# A minibinder against acetyl-CoA carboxylase

The target was a short protein sequence, possibly a single domain, from an actinomycete acetyl-CoA carboxylase. The binder was a 93-residue miniprotein.

Target sequence: MEAALSGAAHAGVDALTAPMPGTVTVVKVAPGDEVTAGQSLLVVEAMKMEHVISAPHAGTVTELNVTPGTTVAMDQVLAVVTPAEEDAS

Starting binder: SELAELIKEIYAMHAENNKIAKKKGLKLRGNLEEFPSKGSATATVRAYPADDDDDDDDDYEGIEPLAVLNVNVSPKNRKEVYREFEAFKKKLQ

Backbone model:
């Protein structure tokens, strides 16, 4: 099943997408982990370029769609970092 | 976004440089780190002599690269990004 439809609900600043087809080489986080702005989350290798993907803001990893060795396509959602979603309680 | 478009163009230029390097017996090792909160990135590419069976070994630290590119990537310095990639391409040839 192509999961692009569910990924569209997270489009915008929270979703981390692949800029080119490539292979995930390192995953530094897991679903549920808290991260800070600029924290390195995963590395994608494309055309002998290591692309370090970092958190756009502090928050929680609410989706992680890849593991090391996963081949990814352009614009494929790799992860979602959601700002503190229940902080307003 | 403008940064995302520039990064895609960087990968296109990098792909061309990889093809040139391969023909010249060179191997490129690149790193691109995005800073989404700042709207910028840093790109570094180094060219090394290619070994026949070189794979994911990172022993290049002890080898002086034959060519180096290092550039800050943002929409504000788009022309410099193109200039740096073109200069690096010329060094490969």
């Amino acid at each position: 099943m192509e999961a692009a439809l569910s990924g569209a609900a997270h489009a915008g600043v929270d979703a981390l997408t692949a800029p080119m087809p490539g292979t995930v080489t390192v995953v530094k986080v897991a679903p549920g982990d808290e991260v800070t702005a600029g924290q390195s989350l995963l590395v994608v290798e494309a055309m002998k370029m290591e692309h370090v993907i970092s958190a756009p803001h502090a928050g929680t990893v609410t989706e992680l769609n890849v593991t090391p060795g996963t081949t990814v396509a352009m614009d494929q959602v790799l992860a979602v970092v959601t700002p503190a979603e229940e902080d307003a309680s | 976004s403008e940064l995302a478009e520039l990064i895609k163009e960087i990968y296109a230029m990098h792909a061309e440089n990889n093809k040139i390097a391969k023909k010249k017996g060179l191997k490129l090792r690149g790193n691109l780190e995005e800073f989404p909160s700042k709207g910028s990135a840093t790109a570094t590419v180094r060219a090394y002599p290619a070994d026949d069976d070189d794979d994911d070994d990172d022993d290049y630290e002890g080898i002086e690269p034959l060519a180096v590119l290092n550039v800050n990537v943002s929409p504000k310095n788009r022309k410099e990004v193109y200039r740096e990639f073109e200069a690096f391409k010329k060094k490969l040839q």

The site lay along the target strand from Met49 to Ser54 and the turn before it, at Met47 and Lys48, with Pro19 and Met20 alongside. The binder's first strand paired with this edge through the backbones of Gly30 and Leu32. Its first helix laid Tyr11, His14, Ala15 and Asn18 against the neighboring surface.

All structures and binding effects here were computed from models, not measured. Every replacement was made in the binder, and each variant was built from and compared with the working design, the best found up to that point.

## 1. Positions 7, 11, 30 and 32

With isoleucine 7, tyrosine 11 and glycine 30 each changed to glutamate, and leucine 32 to glutamine, binding was predicted to be far poorer. No reliable complex emerged. Tyr11 had lain against target Pro19, Met20 and Met49 while hydrogen-bonding to His51, and Leu32 had covered Met49 and His51. Charged and polar groups probably suited this largely nonpolar patch badly.

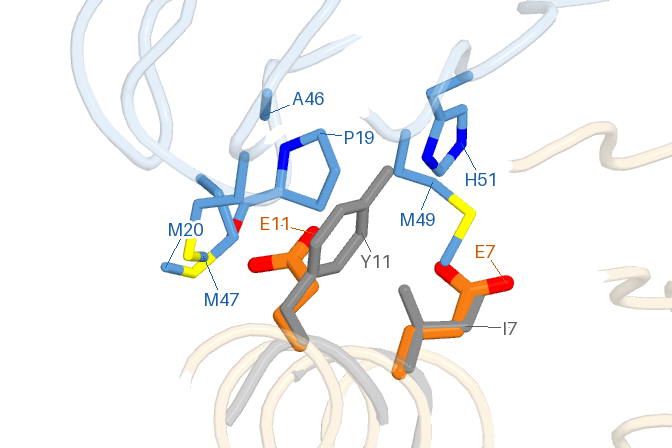
Tyrosine 11 and isoleucine 7 to glutamate, overlaid on the earlier pose near target Pro19, Met20 and His51, with old side chains gray, new ones orange and target residues blue. Only one of the repeated predictions is pictured each time, with dashes for its possible hydrogen bonds; some don't hold up in repeat predictions, and the text doesn't count them.

## 2. Positions 11, 14, 30 and 40

Changing tyrosine 11 to arginine, histidine 14 to phenylalanine, glycine 30 to alanine and serine 40 to asparagine sent predicted binding down. Arg11 still met target Met20 and His51 but lost the hydrogen bond. Phe14, lacking a donor, gave up the bond that histidine had made to the target's Met47 backbone. Ala30 preserved the strand pairing, and position 40 stayed off the interface.

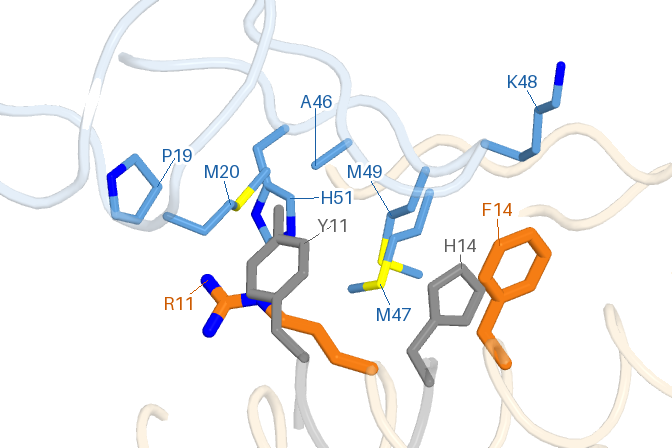
Tyrosine 11 to arginine and histidine 14 to phenylalanine, with target Met20, Met47, Met49 and His51.

## 3. Positions 8, 10, 18 and 29

Lysine 8 to phenylalanine, isoleucine 10 to valine, asparagine 18 to aspartate and arginine 29 to leucine were together unfavorable for modelled binding. Phe8 reached target Met20, but Asp18 lost the hydrogen bond to the Met47 backbone, as expected when an amide donor becomes a carboxylate. Val10 and Leu29 made no lasting contact.

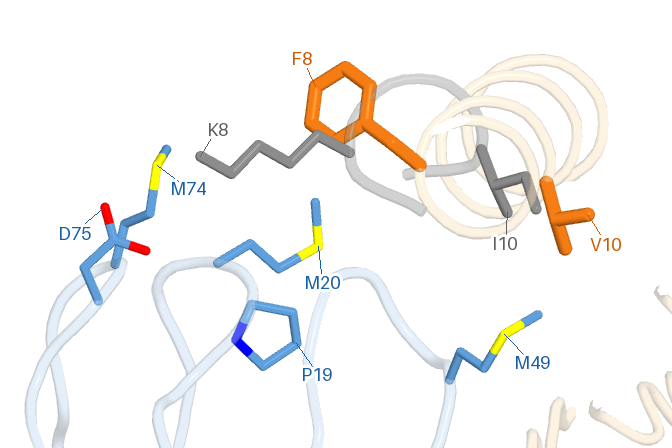
Lysine 8 to phenylalanine and isoleucine 10 to valine, with target Pro19, Met20 and Asp75.

## 4. Positions 15, 18, 30 and 33

Following alanine 15 to proline, asparagine 18 to glutamine, glycine 30 to isoleucine and glutamate 33 to lysine, predicted affinity decreased. Binder positions 14, 15 and 18 all let go of target Met47, perhaps because proline disturbed the helix. Ile30 touched target Met49 but lost the backbone bond to Lys48. Lys33 traded target Val52 for a bond to the Gly38 backbone.

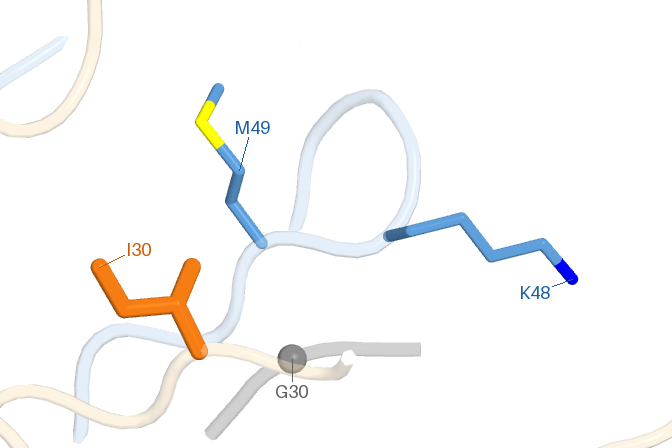
Glycine 30 to isoleucine, beside target Lys48 and Met49.

## 5. Positions 11, 27, 31 and 33

The variant with tyrosine 11 to asparagine, lysine 27 to arginine, asparagine 31 to glycine and glutamate 33 to leucine showed a large loss in computed affinity. Its placement on the target was uncertain. Asparagine was probably too short to span tyrosine's patch, and glycine may have loosened the pairing strand.

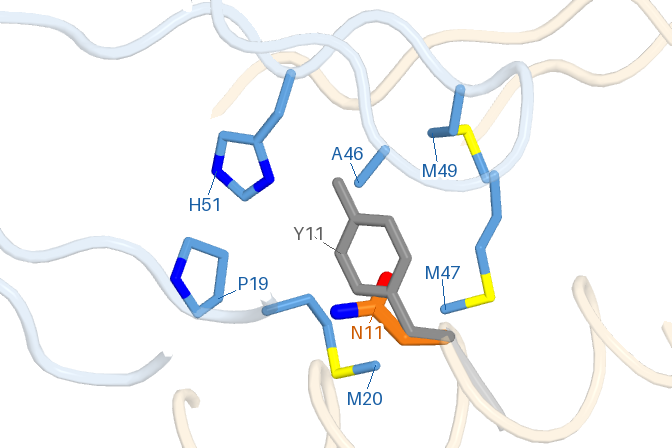
Tyrosine 11 to asparagine, overlaid on the earlier pose near target Pro19, Met20, Met49 and His51.

## 6. Position 42

Judged against the working design, threonine 42 to isoleucine conferred essentially no change in predicted binding. Neither side chain, on the binder's second strand, made steady contact with the target. The replacement was not kept.

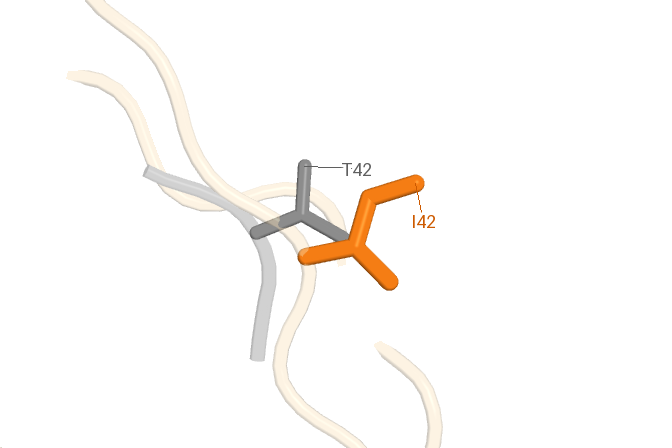
Threonine 42 to isoleucine, with no target residue near enough to draw.

## 7. Positions 11, 18, 30 and 32

When tyrosine 11 went to alanine, asparagine 18 to tryptophan, glycine 30 to tyrosine and leucine 32 to glutamine, binding was expected to be much poorer. The model found no dependable pose. The replacements removed a ring from the target's Pro19 and Met20 patch and added bulky ones near its turn, plausibly leaving a hollow in one place and crowding in another.

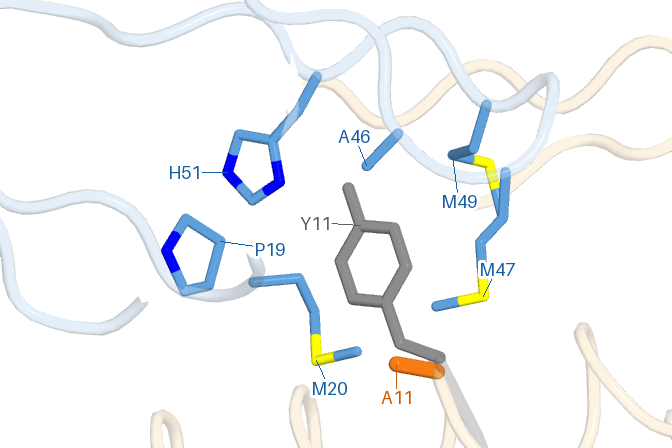
Tyrosine 11 to alanine, overlaid on the earlier pose near target Pro19, Met20, Met49 and His51.

## 8. Positions 11, 28, 34 and 44

Tyrosine 11 to glutamate, leucine 28 to phenylalanine, glutamate 34 to aspartate and threonine 44 to isoleucine brought predicted binding sharply down. No convincing complex formed. Tyr11 and Glu34 had both hydrogen-bonded to target His51, so that ring may have lost both partners. Positions 28 and 44 had only grazed the target.

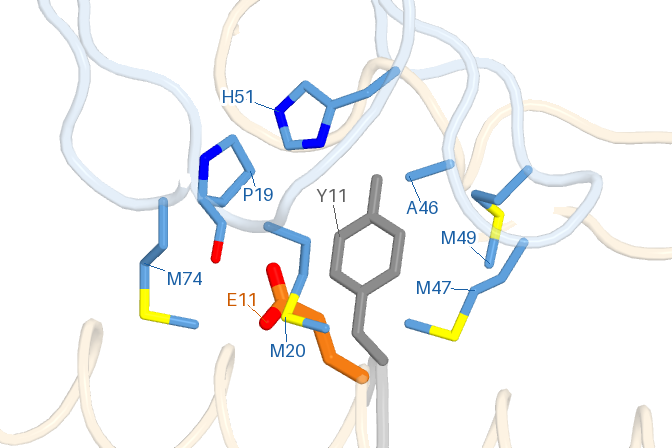
Tyrosine 11 to glutamate, overlaid on the earlier pose near target Met20, Met49 and His51.

## 9. Positions 27, 28, 30 and 33

Lysine 27 to proline, leucine 28 to isoleucine, glycine 30 to asparagine and glutamate 33 to lysine proved strongly unfavorable for computed binding. The pose was unresolved even with Tyr11 intact. All these replacements lay in the pairing strand, which proline, or a side chain at position 30, may have distorted.

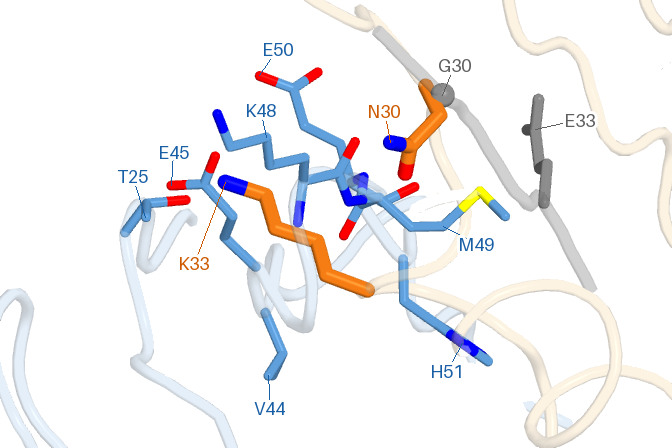
Glutamate 33 to lysine and glycine 30 to asparagine, overlaid on the earlier pose near target Lys48, Met49, Glu50 and His51.

## 10. Positions 4, 14, 18 and 31

After alanine 4 to methionine, histidine 14 to tyrosine, asparagine 18 to methionine and asparagine 31 to arginine, predicted affinity increased. Tyr14 retained histidine's contacts and added a hydrogen bond to the target's Lys48 backbone. Met18 exchanged a hydrogen bond for nonpolar contact with target Met47. Met4 reached target Pro19, as did Ile7 and Lys8, and Arg31 formed a salt bridge with target Glu50. No single replacement could be credited, and all were carried into the new working design.

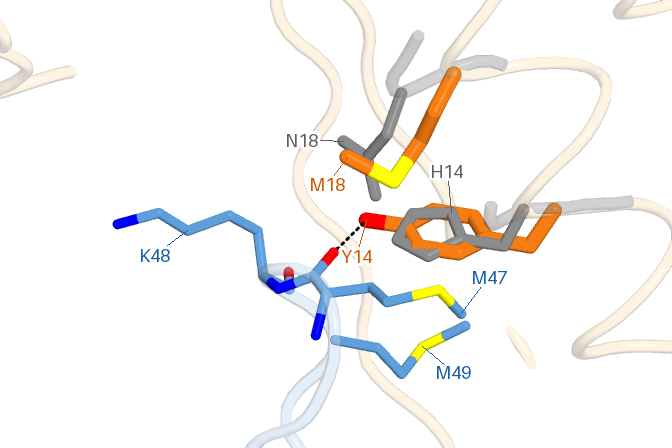
Histidine 14 to tyrosine and asparagine 18 to methionine, with target Met47, Lys48 and Met49.

## 11. Positions 8, 14, 31 and 32

The variant combining lysine 8 to methionine, tyrosine 14 to isoleucine, arginine 31 to histidine and leucine 32 to isoleucine suffered a large loss in modelled affinity. Salt bridges to target Asp75 and Glu50 disappeared with Lys8 and Arg31. Ile14 touched target Met49 but could not hydrogen-bond to the turn. Ile32 stayed paired, although its side chain shifted from target His51 to Met49.

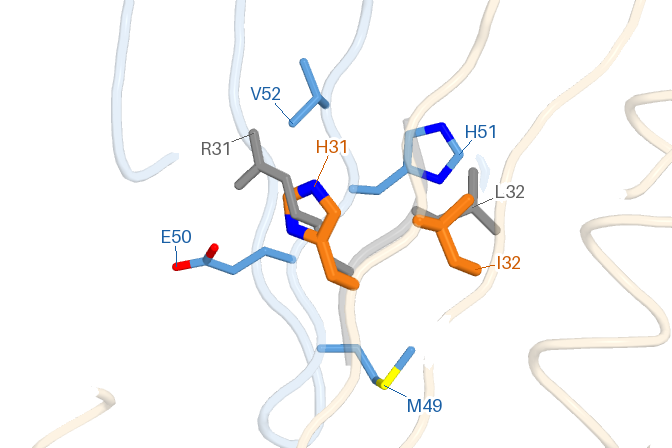
Leucine 32 to isoleucine and arginine 31 to histidine, along target Met49 to Val52.

## 12. Positions 11, 18, 30 and 31

Relative to the working design, tyrosine 11 to phenylalanine, methionine 18 to aspartate, glycine 30 to alanine and arginine 31 to asparagine diminished predicted binding. Without the hydroxyl, Phe11 lost target His51, along with Pro19 and Met49, suggesting that the hydrogen bond helped seat the ring. Asp18 left target Met47, and Asn31 only brushed Glu50.

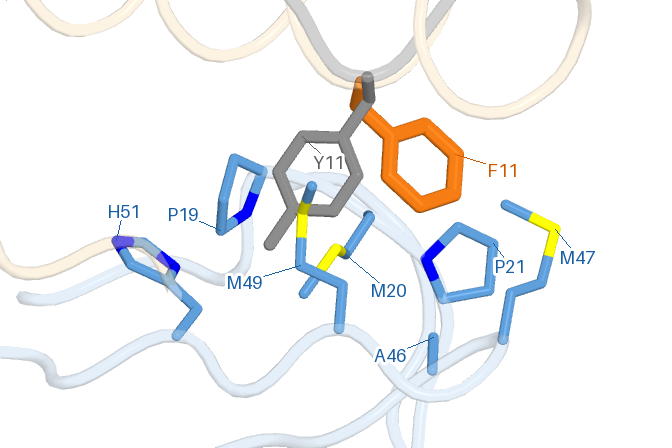
Tyrosine 11 to phenylalanine, with target Pro19, Met20, Met47 and His51.

## 13. Positions 14, 29, 30 and 32

With tyrosine 14 to isoleucine, arginine 29 to glutamate, glycine 30 to arginine and leucine 32 to isoleucine, binding was predicted to be far poorer. No trustworthy pose resulted. Glu29 might have relieved repulsion between Arg29 and target Lys48, but any benefit was hidden, probably by the loss of Tyr14's hydrogen bonds and by crowding at position 30.

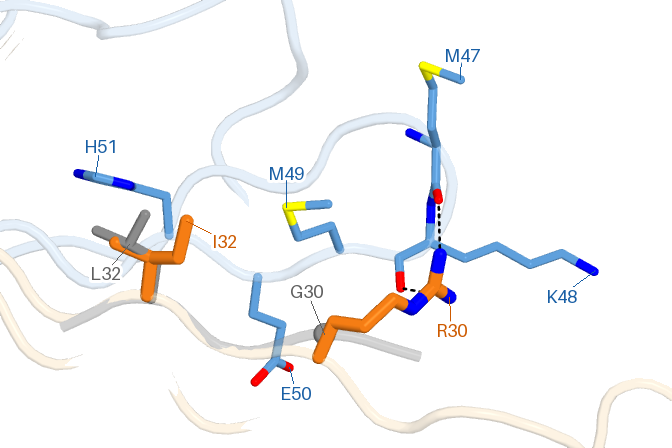
Glycine 30 to arginine and leucine 32 to isoleucine, overlaid on the earlier pose along target Met47 to His51.

## 14. Positions 29, 34, 36 and 56

Arginine 29 to lysine, glutamate 34 to threonine, proline 36 to valine and aspartate 56 to glutamate moved computed binding down. Thr34 kept its backbone bonds but no longer hydrogen-bonded to target His51, presumably being too short. Val36 held target Pro56 but lost Ser54, and binder positions 29 and 56 both drew away from target Lys48.

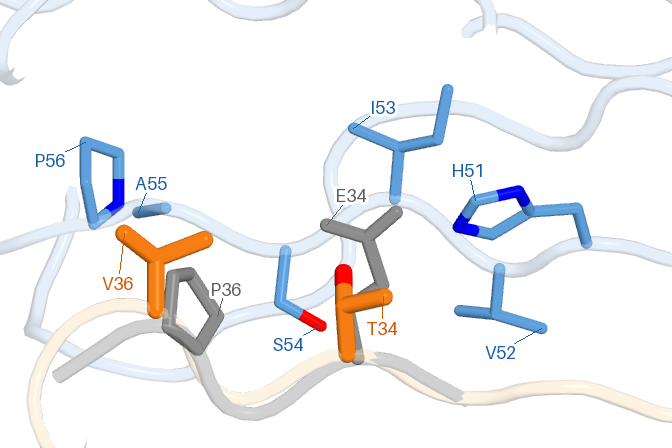
Glutamate 34 to threonine and proline 36 to valine, along target His51 to Pro56.

## 15. Position 33

Glutamate 33 to aspartate was favorable for predicted binding. The shorter side chain had less contact with target Val52, so its own contacts did not explain the gain. Nearby, Glu34 gained a backbone-to-backbone bond with target Ser54, and Ser37 met target Pro56, although Pro36 left Ser54. The strand may have settled into a longer pairing. Asp33 entered the working design.

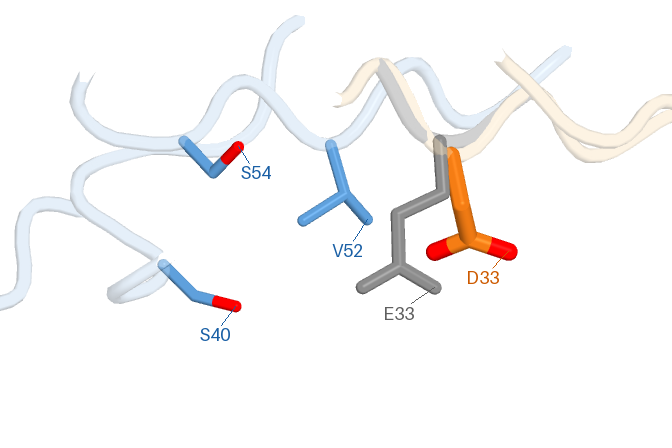
Glutamate 33 to aspartate, with target Ser40, Val52 and Ser54.

## 16. Position 34

Following glutamate 34 to leucine, modelled affinity fell steeply. Leu34 lost all contact with target His51 and part of the pairing with Ser54. Farther away, Lys8 released target Pro19 and Asp75, and Pro36 released Pro56. This lone replacement established the importance of Glu34 in the models, and suggested that its bond to His51 steadied the wider interface.

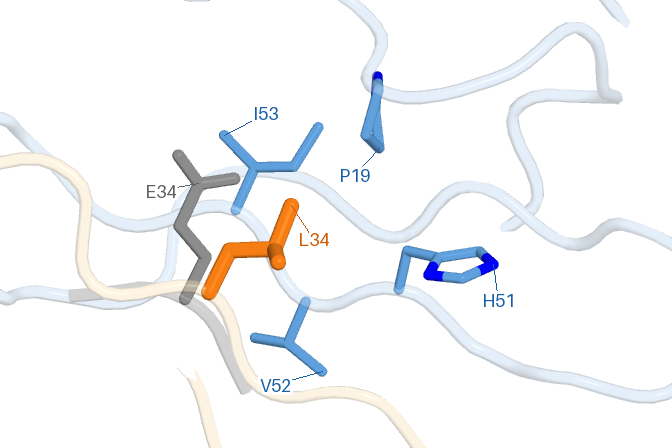
Glutamate 34 to leucine, with target Pro19, His51 and Val52.

## 17. Positions 11, 14, 18 and 34

The variant with tyrosine 11 to methionine, tyrosine 14 to glutamine, methionine 18 to phenylalanine and glutamate 34 to isoleucine gave a large loss in predicted affinity. Met11 and Ile34 offered nonpolar contact, but neither hydrogen-bonded to target His51. Gln14 did not bond to the turn, and Phe18 moved from target Met47 to Lys48. Nonpolar contact apparently could not stand in for the polar anchors.

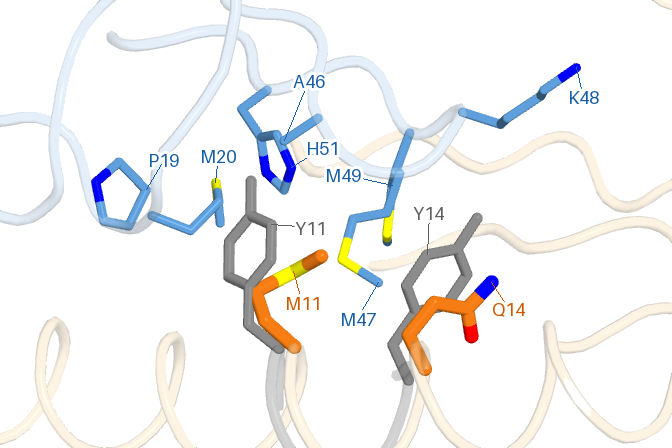
Tyrosine 11 to methionine and tyrosine 14 to glutamine, with target Met20, Met47, Met49 and His51.

## 18. Positions 22, 28, 43 and 49

Judged against the working design, lysine 22 to glutamate, leucine 28 to isoleucine, alanine 43 to leucine and proline 49 to lysine improved computed binding. Leu43 reached from the second strand to target Met49, a natural nonpolar partner, and Asp33 closed on target Val52. Ile28 still only grazed target Lys48, while Glu22 and Lys49 stayed clear. Leu43 was the likeliest contributor, though it was never tested alone. All were carried forward.

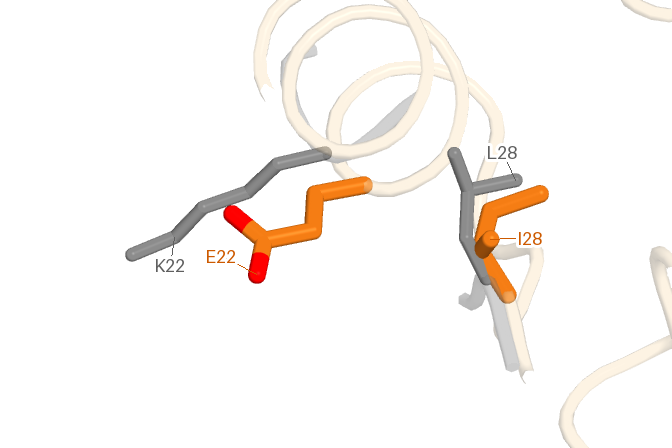
Leucine 28 to isoleucine and lysine 22 to glutamate, with no target residue near enough to draw.

## 19. Positions 28, 31, 33 and 34

When isoleucine 28 went to leucine, arginine 31 to asparagine, aspartate 33 to glutamine and glutamate 34 to isoleucine, binding was expected to be far poorer. Asn31 hydrogen-bonded to target Glu50, which Arg31 had by then only skimmed, and Gln33 kept Val52. Ile34, however, abandoned target His51 for Pro19, and Lys8 lost Pro19 and Asp75. The resemblance to variant 16 pointed to position 34.

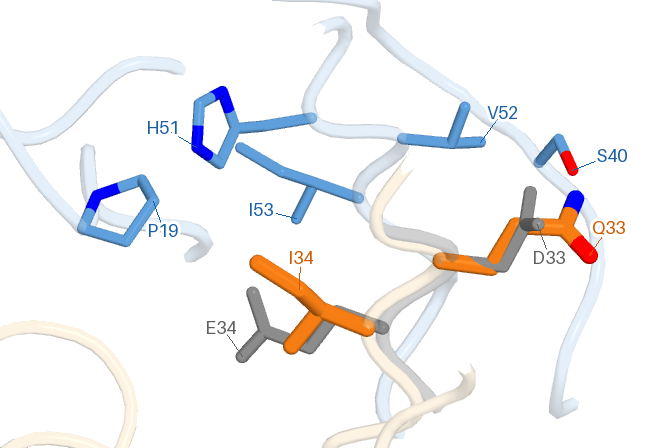
Glutamate 34 to isoleucine and aspartate 33 to glutamine, with target Pro19, His51 and Val52.

## The resulting design

Variant 18 was the best overall, combining its own replacements with those of variants 10 and 15. Its interface was modelled with confidence, and its predicted binding was far better than that of the starting design.

Final binder: SELMELIKEIYAMYAENMKIAEKKGLKIRGRLDEFPSKGSATLTVRAYKADDDDDDDDDYEGIEPLAVLNVNVSPKNRKEVYREFEAFKKKLQ

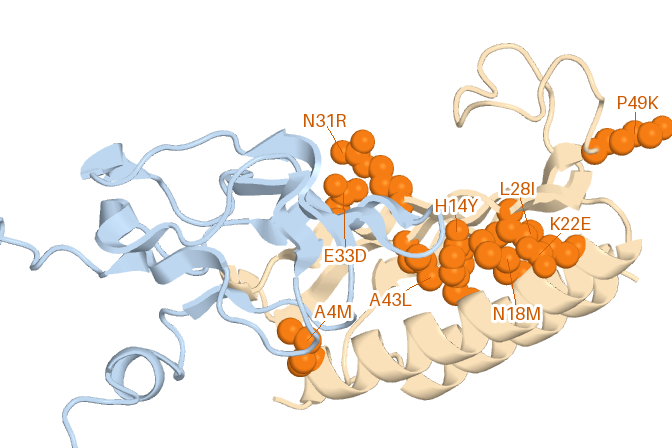
The final complex, with the target pale blue, the binder pale orange and side chains that differ from the start as orange spheres.

## What the predictions favored

The predictions favored a binder strand paired with the target edge from Lys48 to Ser54, with glycine at position 30, leucine at 32 and aspartate rather than glutamate at 33. Target His51 was best served by hydrogen bonds from Glu34 and from Tyr11, whose ring also covered Pro19, Met20, Met47 and Met49. At position 14, a ring able to donate hydrogen bonds, preferably tyrosine, suited the backbone of the target's turn.

Around this core, the better designs placed nonpolar side chains on nonpolar target residues: Met4 and Ile7 on Pro19, Met18 on Met47, and Leu43 on Met49. Lys8 paired with target Asp75, whereas the Arg31 salt bridge did not persist.

The changes to avoid were a nonpolar or shorter residue at position 34, any loss of Tyr11, a side chain at 30, a residue without a donor at 14, aspartate at 18, and new prolines in the contacting helix or strand. Only the case for Glu34 rested on an isolated replacement, and the other warnings were inferred from combinations.